Scientist: How does a binder grip a site where exposed aromatic rings sit beside charges of both signs, mostly on loops? That is the problem posed by dihydroneopterin aldolase from Alphaproteobacteria, and the starting point is an 85-residue minibinder.

Target sequence: MNGITSYGNALCNLEDAQNYLRVRLLNVTVDCSVGIHPWEQFPERPNRLAVNVDMYCKGYADASGFEGGGIVDYDPIRSFILSWNKRPHTPYLETLAEALIVECFRDARVDAVCVSILKPGIFNETAGAGIEIFRKRS

Starting binder: SLYEEVDEVERKIQALFIWLQKVEGLIKDPKVSEEDQEMAKDVKANTKRDLNELFDLHDLLAPKIGRDKTPLAKEFRKQRAYVNQ

Predicted complex (target, then binder):
Amino acid sequence: MNGITSYGNALCNLEDAQNYLRVRLLNVTVDCSVGIHPWEQFPERPNRLAVNVDMYCKGYADASGFEGGGIVDYDPIRSFILSWNKRPHTPYLETLAEALIVECFRDARVDAVCVSILKPGIFNETAGAGIEIFRKRS
Amino acid sequence: SLYEEVDEVERKIQALFIWLQKVEGLIKDPKVSEEDQEMAKDVKANTKRDLNELFDLHDLLAPKIGRDKTPLAKEFRKQRAYVNQ
């Protein structure tokens, strides 16, 4: 059973519901130099991010795939996330999430994206802290 | 393999000990805010816990492949003493 991460998605209500395909990458982990705290600046212990991506596509017809053929390929998105291990330090998770959203929208068939990024274990009292951005194609 | 597991444990100890020393520097640095210095004390405590778990794991695994008496293993014992004083 896939997790129900769509509870927070605002893609549809019953009156606006339409068929869609959701292409998912779940819990992609990458060591990344990110954060505003002084200890996060040191390279010996980068933050191990947990990244989730949902790409929503309304034009999926059925077993024939999309009009015009082909698939929405998650492999380039996976590779893009993994490349963050070589990025220079950036202070904000939002910067990474925005870049990932842009990357997802390079496929014109993607109508909306939901990206979440978690920094685990950053505080003693939490399992982690992070962000989630939902973006419709404008 | 067991050799790969011990290699990884050793790499983690080396990296984390350097990181601990840098975090300790933050706690003493007057250019770092008092709030960040206080938070860094928690980071230090968590790091010491993580290092002790790795030292324990090394003590368990390293003898099985003859790495418990290497110069690096001797250095880890000194580091463990430092961490726990």

Colleague: Every structure and binding outcome here comes from computation rather than experiment. In the starting model, two binder helices meet the target's His37, Pro38, Trp39, Phe42, Glu44, Arg45 and Asn124.

Scientist: How would you rate the binder edit Leu60 to Glu, in helix 2?

Colleague: Neutral, by prediction, so the starting design stays. Neither side chain makes steady contact with the target. Binder Asn46 gains a hydrogen bond to the backbone of target Ile122, with no evident benefit.

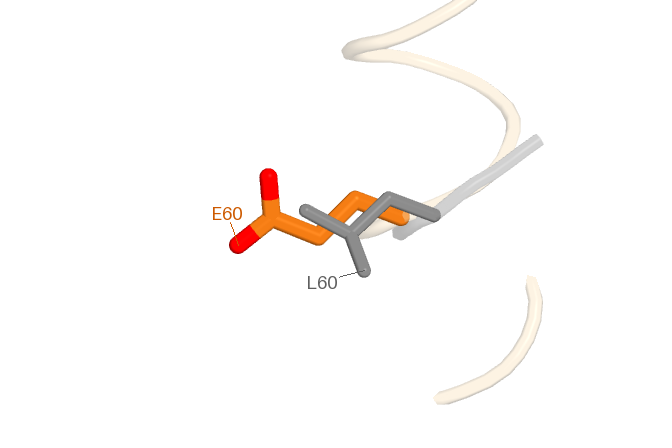
Leu60 to Glu, with the old side chain gray and the new one orange; target residues, blue in close-ups, are too distant to appear here. These views use one predicted model apiece and draw its polar contacts as dashes; a bond that most other predictions lack is treated as absent in the text.

Scientist: Is there any binding penalty from Leu26 to Tyr, in helix 1?

Colleague: Yes, a large predicted penalty. Leucine nestles against the target's Pro38, Trp39 and Phe42, whereas the variant cannot be placed reliably. A long, hydroxyl-tipped ring may fit this nonpolar patch poorly.

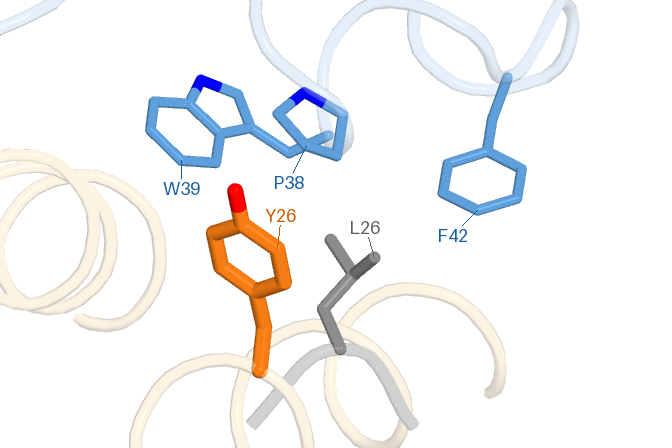
Leu26 to Tyr, beside target Pro38, Trp39 and Phe42.

Scientist: What does Val43 to Ala, in helix 2, do to the strength of the complex?

Colleague: It weakens the modelled complex. Alanine still touches target Trp39, but probably covers less of the ring than valine. A new contact between binder Val23 and target Phe42 does not compensate.

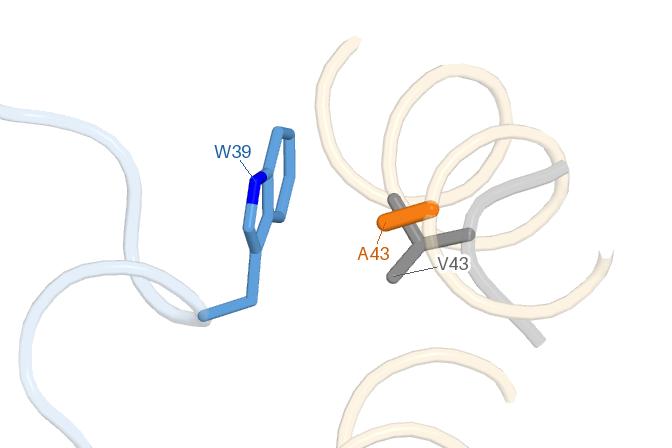
Val43 to Ala, beside target Trp39.

Scientist: Which way does Leu16 to Trp, in helix 1, shift affinity?

Colleague: Upward, in the predictions, making this the best design so far. Both residues lie against target Arg45. The broad, electron-rich indole plausibly offers a better surface for arginine's flat, positive group.

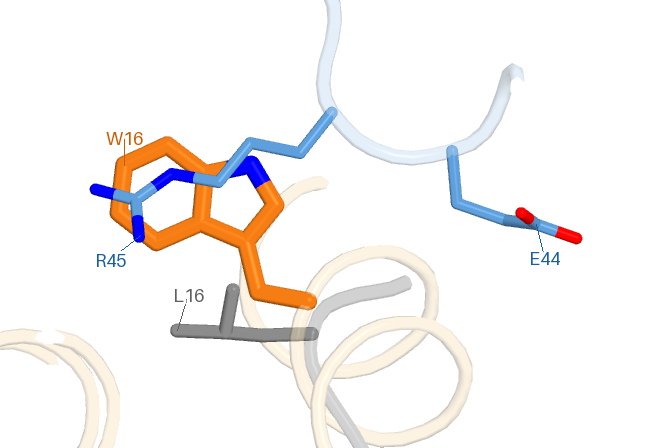
Leu16 to Trp, with target Glu44 and Arg45.

Scientist: Does Val43 to Phe give the target a stronger partner than the best design so far?

Colleague: No, a weaker one is predicted. In this design valine touches target Trp39 and Ile122, and so does phenylalanine, while binder Asp36 gains contact with Trp39. The contacts don't explain the drop, though the ring may be too bulky.

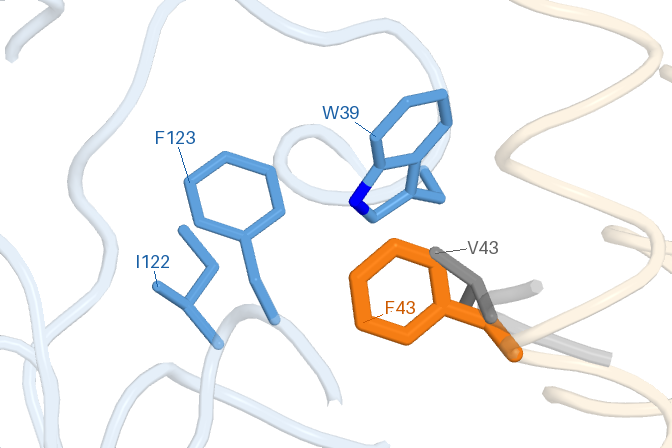
Val43 to Phe, with target Trp39, Ile122 and Phe123.

Scientist: How does Lys22 to Glu, in helix 1, rate for binding?

Colleague: Very harmful, the predictions say. Lysine rests against target Phe42 and forms a salt bridge with target Glu44. The variant has no dependable bound arrangement, probably because reversing the charge turns attraction into repulsion.

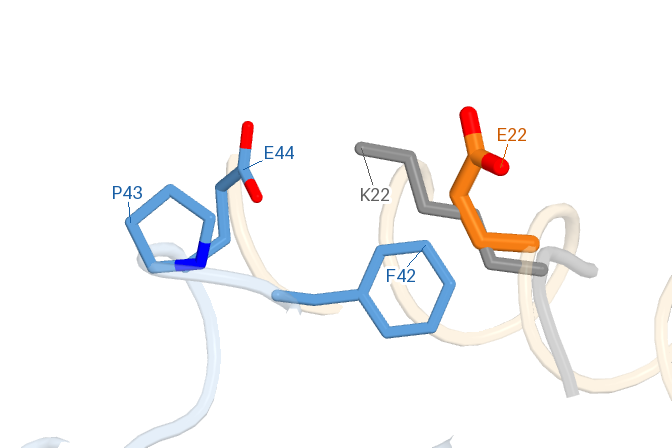
Lys22 to Glu, near target Phe42, Pro43 and Glu44.

Scientist: Any binding penalty from Leu26 to Met?

Colleague: Yes, a heavy one is expected. Leucine's fit against target Pro38, Trp39 and Phe42 gives way to an uncertain placement of the binder. Methionine is also nonpolar, so leucine's branched shape may matter as well as its greasiness.

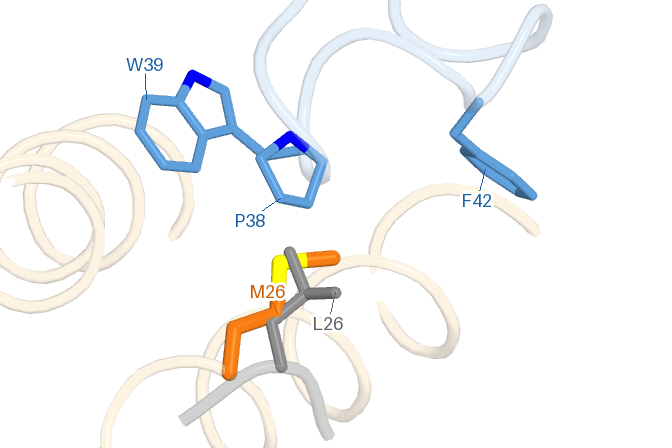
Leu26 to Met, beside target Pro38, Trp39 and Phe42.

Scientist: What does Trp16 to Asp do to the complex?

Colleague: It is predicted to weaken it greatly, leaving no trustworthy bound model. An acid might seem a natural partner for target Arg45, but aspartate gives up the broad surface that tryptophan lays against it and may be too short to pair well.

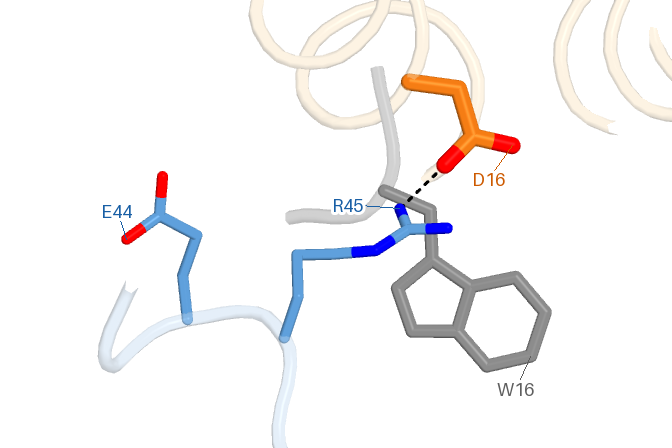
Trp16 to Asp, with target Glu44 and Arg45.

Scientist: Predict the direction in which Trp19 to Phe, in helix 1, shifts affinity.

Colleague: Upward; computed affinity rises, and Phe19 joins Trp16 in the best design so far. Phenylalanine keeps the contacts with target Trp39, Phe42 and Arg45, while losing tryptophan's contact with Glu44 and its hydrogen bond to the Trp39 backbone. Those losses don't explain a gain; perhaps the smaller ring settles in more easily.

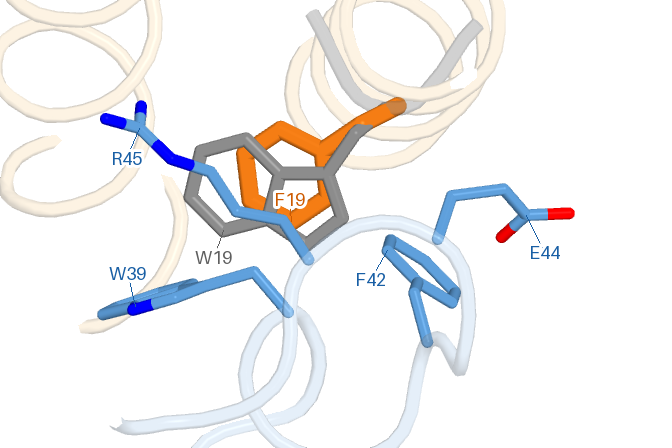
Trp19 to Phe, among target Trp39, Phe42, Glu44 and Arg45.

Scientist: Could you check whether Asp36 to Tyr, in helix 2, gives the target a stronger partner?

Colleague: Yes, a stronger one by prediction, and the edit is carried forward. Aspartate touches only target Pro38, whereas tyrosine spreads across His37, Pro38 and Trp39. An aromatic face probably suits these rings better than a small charged group. Binder Lys12 also comes near target Arg48, a like-charge approach that does not cancel the gain.

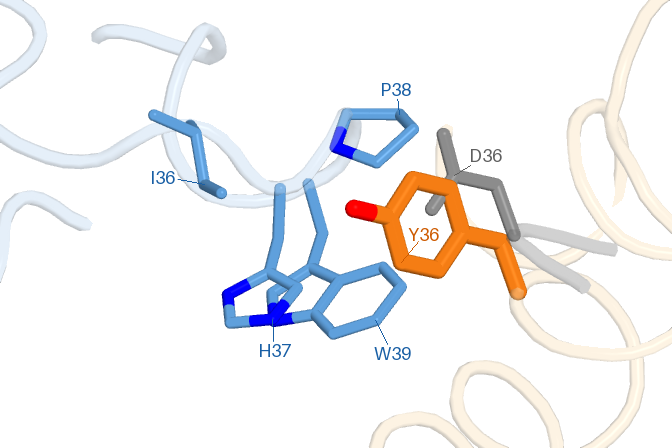
Asp36 to Tyr, with target Ile36, His37, Pro38 and Trp39.

Scientist: How would you rate Val43 to Ile?

Colleague: Neutral in the predictions, so valine stays. Both branched side chains lean on target Trp39, and the extra carbon seems to be accommodated without adding anything useful.

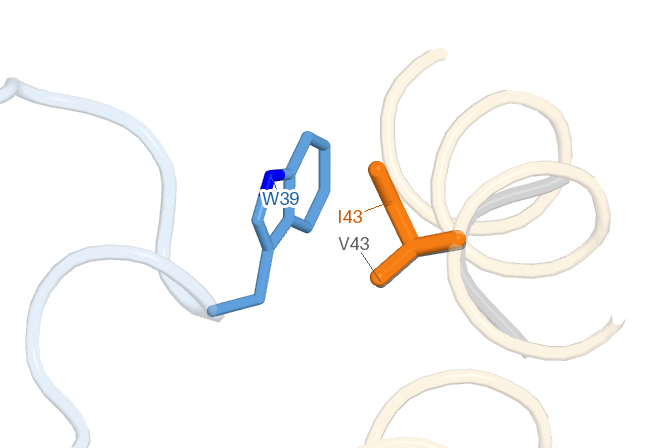
Val43 to Ile, beside target Trp39.

Scientist: Does Trp16 to Tyr carry any binding penalty?

Colleague: Yes, a penalty is predicted. Tyrosine still lies against target Arg45, and binder Asn46 switches its hydrogen bond from target Asn124 to Arg45. The smaller ring may cover the arginine less well, though the shifted bond could also contribute.

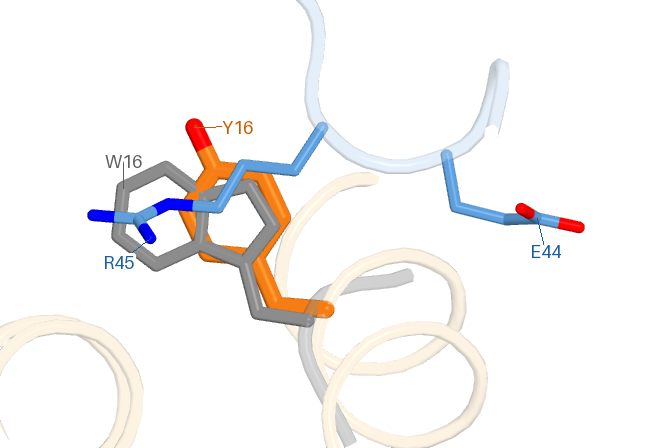
Trp16 to Tyr, with target Glu44 and Arg45.

Scientist: How does Leu26 to Glu affect the strength of the complex?

Colleague: Predicted strength falls sharply, and the binder's position becomes unreliable. Glutamate would put a charge where leucine meets target Pro38, Trp39 and Phe42, which presumably offer little to replace the water it must shed.

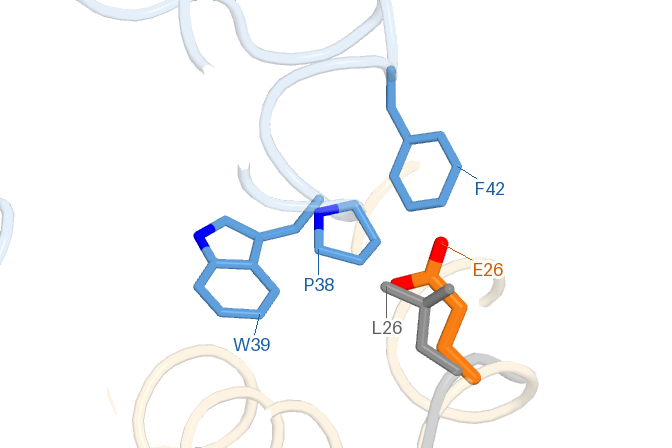
Leu26 to Glu, overlaid on the earlier design's pose, with target Pro38, Trp39 and Phe42.

Scientist: In which direction does Leu26 to Phe move affinity?

Colleague: Downward; affinity is expected to drop. The ring keeps target Pro38 and Trp39 but loses Phe42, which binder Val23 now touches. Binder Met39 also loses contact with target Phe123. This suggests that the larger side chain disturbs the surrounding fit.

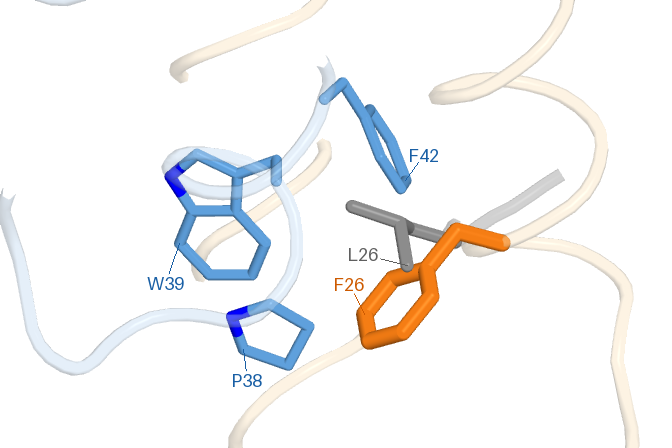
Leu26 to Phe, beside target Pro38, Trp39 and Phe42.

Scientist: Is the variant with Asp42 to Tyr, in helix 2, a stronger partner than the best design so far?

Colleague: No, an equivalent one by prediction, so it is not kept. Aspartate only grazes target Asn124, while tyrosine reaches target Phe123. Binder Met39 and Val43 gain contact with target Ile122, and binder Asn46 trades its hydrogen bond to Asn124 for one to the Ile122 backbone. Added contacts need not add up to an advantage.

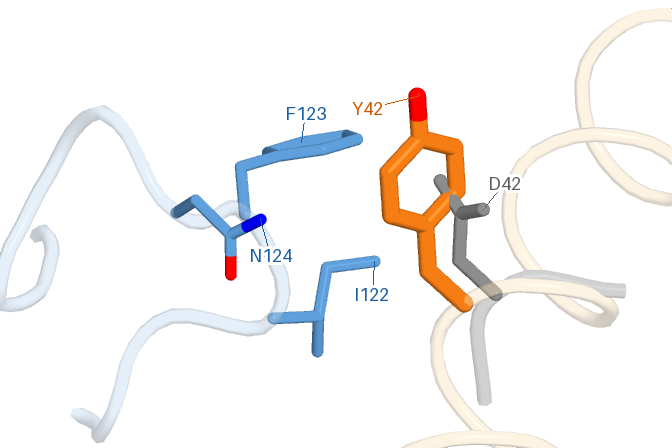
Asp42 to Tyr, near target Ile122, Phe123 and Asn124.

Scientist: How does Trp16 to Glu rate?

Colleague: Harmful to predicted binding. Glutamate forms a salt bridge with target Arg45 in place of the ring contact, and binder Lys12 is no longer close to target Arg48. However, binder Thr47 loses its hydrogen bond to Arg45, and binder Met39 loses contact with target His37. The new charge pair apparently cannot repay those losses and the missing indole.

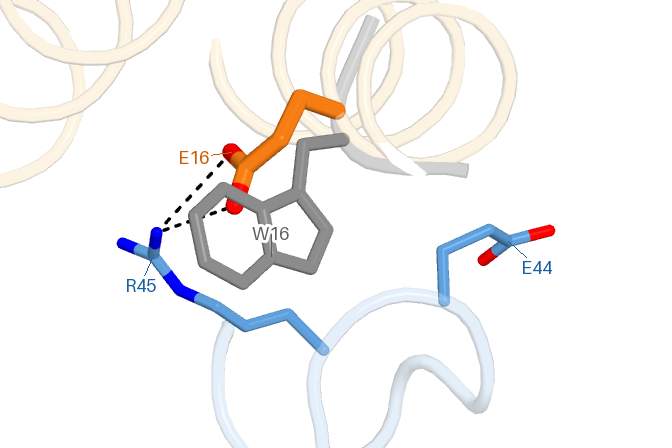
Trp16 to Glu, with target Glu44 and Arg45.

Scientist: Any binding penalty from Phe19 to Tyr?

Colleague: None is predicted, and no bonus either, so phenylalanine stays. Tyrosine keeps target Trp39, Phe42 and Arg45 and adds a hydrogen bond to the Trp39 backbone, while binder Met39 loses target His37. Tryptophan here bonds to that backbone too, so the bond does not seem to decide the outcome.

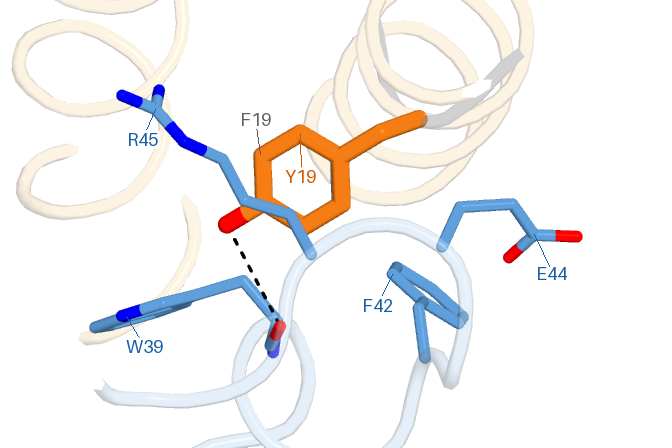
Phe19 to Tyr, among target Trp39, Phe42, Glu44 and Arg45.

Scientist: What does Asp50 to Glu, in helix 2, do to the complex?

Colleague: It weakens it severely in the predictions. Aspartate sits against target Arg45 and forms a salt bridge with it, but the variant finds no convincing placement. Since the charge is unchanged, the extra length may spoil the geometry of that pairing.

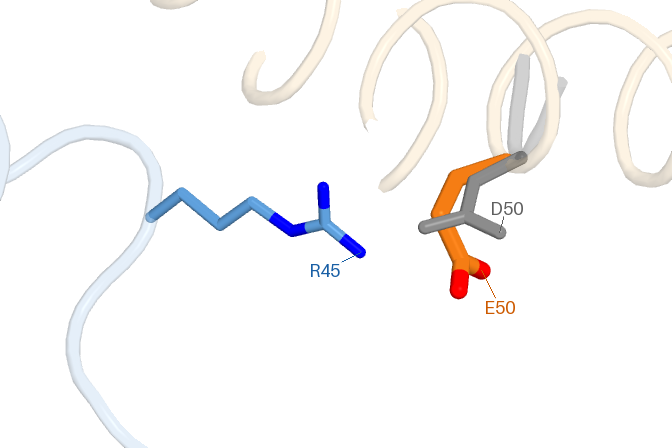
Asp50 to Glu, overlaid on the earlier design's pose, with target Arg45.

Scientist: Which way does Ala15 to Lys, in helix 1, shift affinity?

Colleague: Neither way; predicted affinity is about the same, and alanine stays. Both residues touch target Glu44, but lysine forms no salt bridge with it. Opposite charges can be neighbors without pairing usefully.

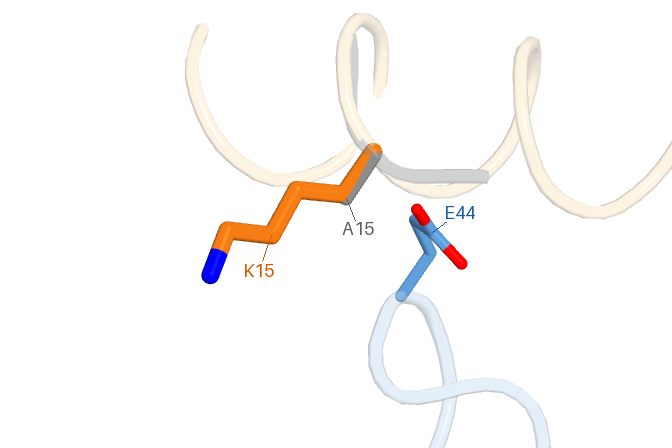
Ala15 to Lys, beside target Glu44.

Scientist: Which design is best overall?

Colleague: The one combining Leu16 to Trp, Trp19 to Phe and Asp36 to Tyr. It is predicted to bind far better than the start, and its interface is modelled with confidence.

Final binder: SLYEEVDEVERKIQAWFIFLQKVEGLIKDPKVSEEYQEMAKDVKANTKRDLNELFDLHDLLAPKIGRDKTPLAKEFRKQRAYVNQ

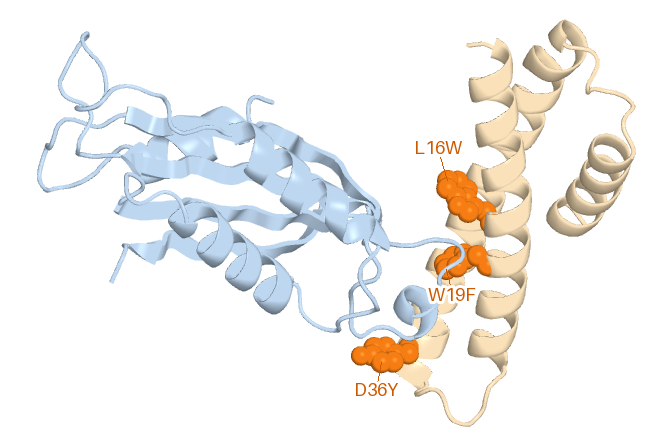
The whole final complex, with the target pale blue, the binder pale orange, and the changed side chains Trp16, Phe19 and Tyr36 as orange spheres.

Scientist: So what does this target want from a binder?

Colleague: The predictions favor closely fitted cover for the target's His37, Pro38, Trp39 and Phe42. On the binder, that means phenylalanine or tyrosine at 19, leucine at 26, tyrosine at 36, and valine or isoleucine at 43. For the target's charges, they favor binder Lys22 pairing with Glu44, and binder Trp16 and Asp50 meeting Arg45 with a broad ring and a short acid. Hydrogen bonds from binder Thr47 to target Arg45 and binder Asn46 to target Asn124 accompany these, though no variant tests them directly.

They disfavor tyrosine, methionine, glutamate or phenylalanine at binder position 26, alanine or phenylalanine at 43, an acid or a smaller ring at 16, reversing the charge at 22, and lengthening the acid at 50. Overall, they favor preserving shape and existing charge pairs over adding a hydrogen bond or salt bridge for its own sake.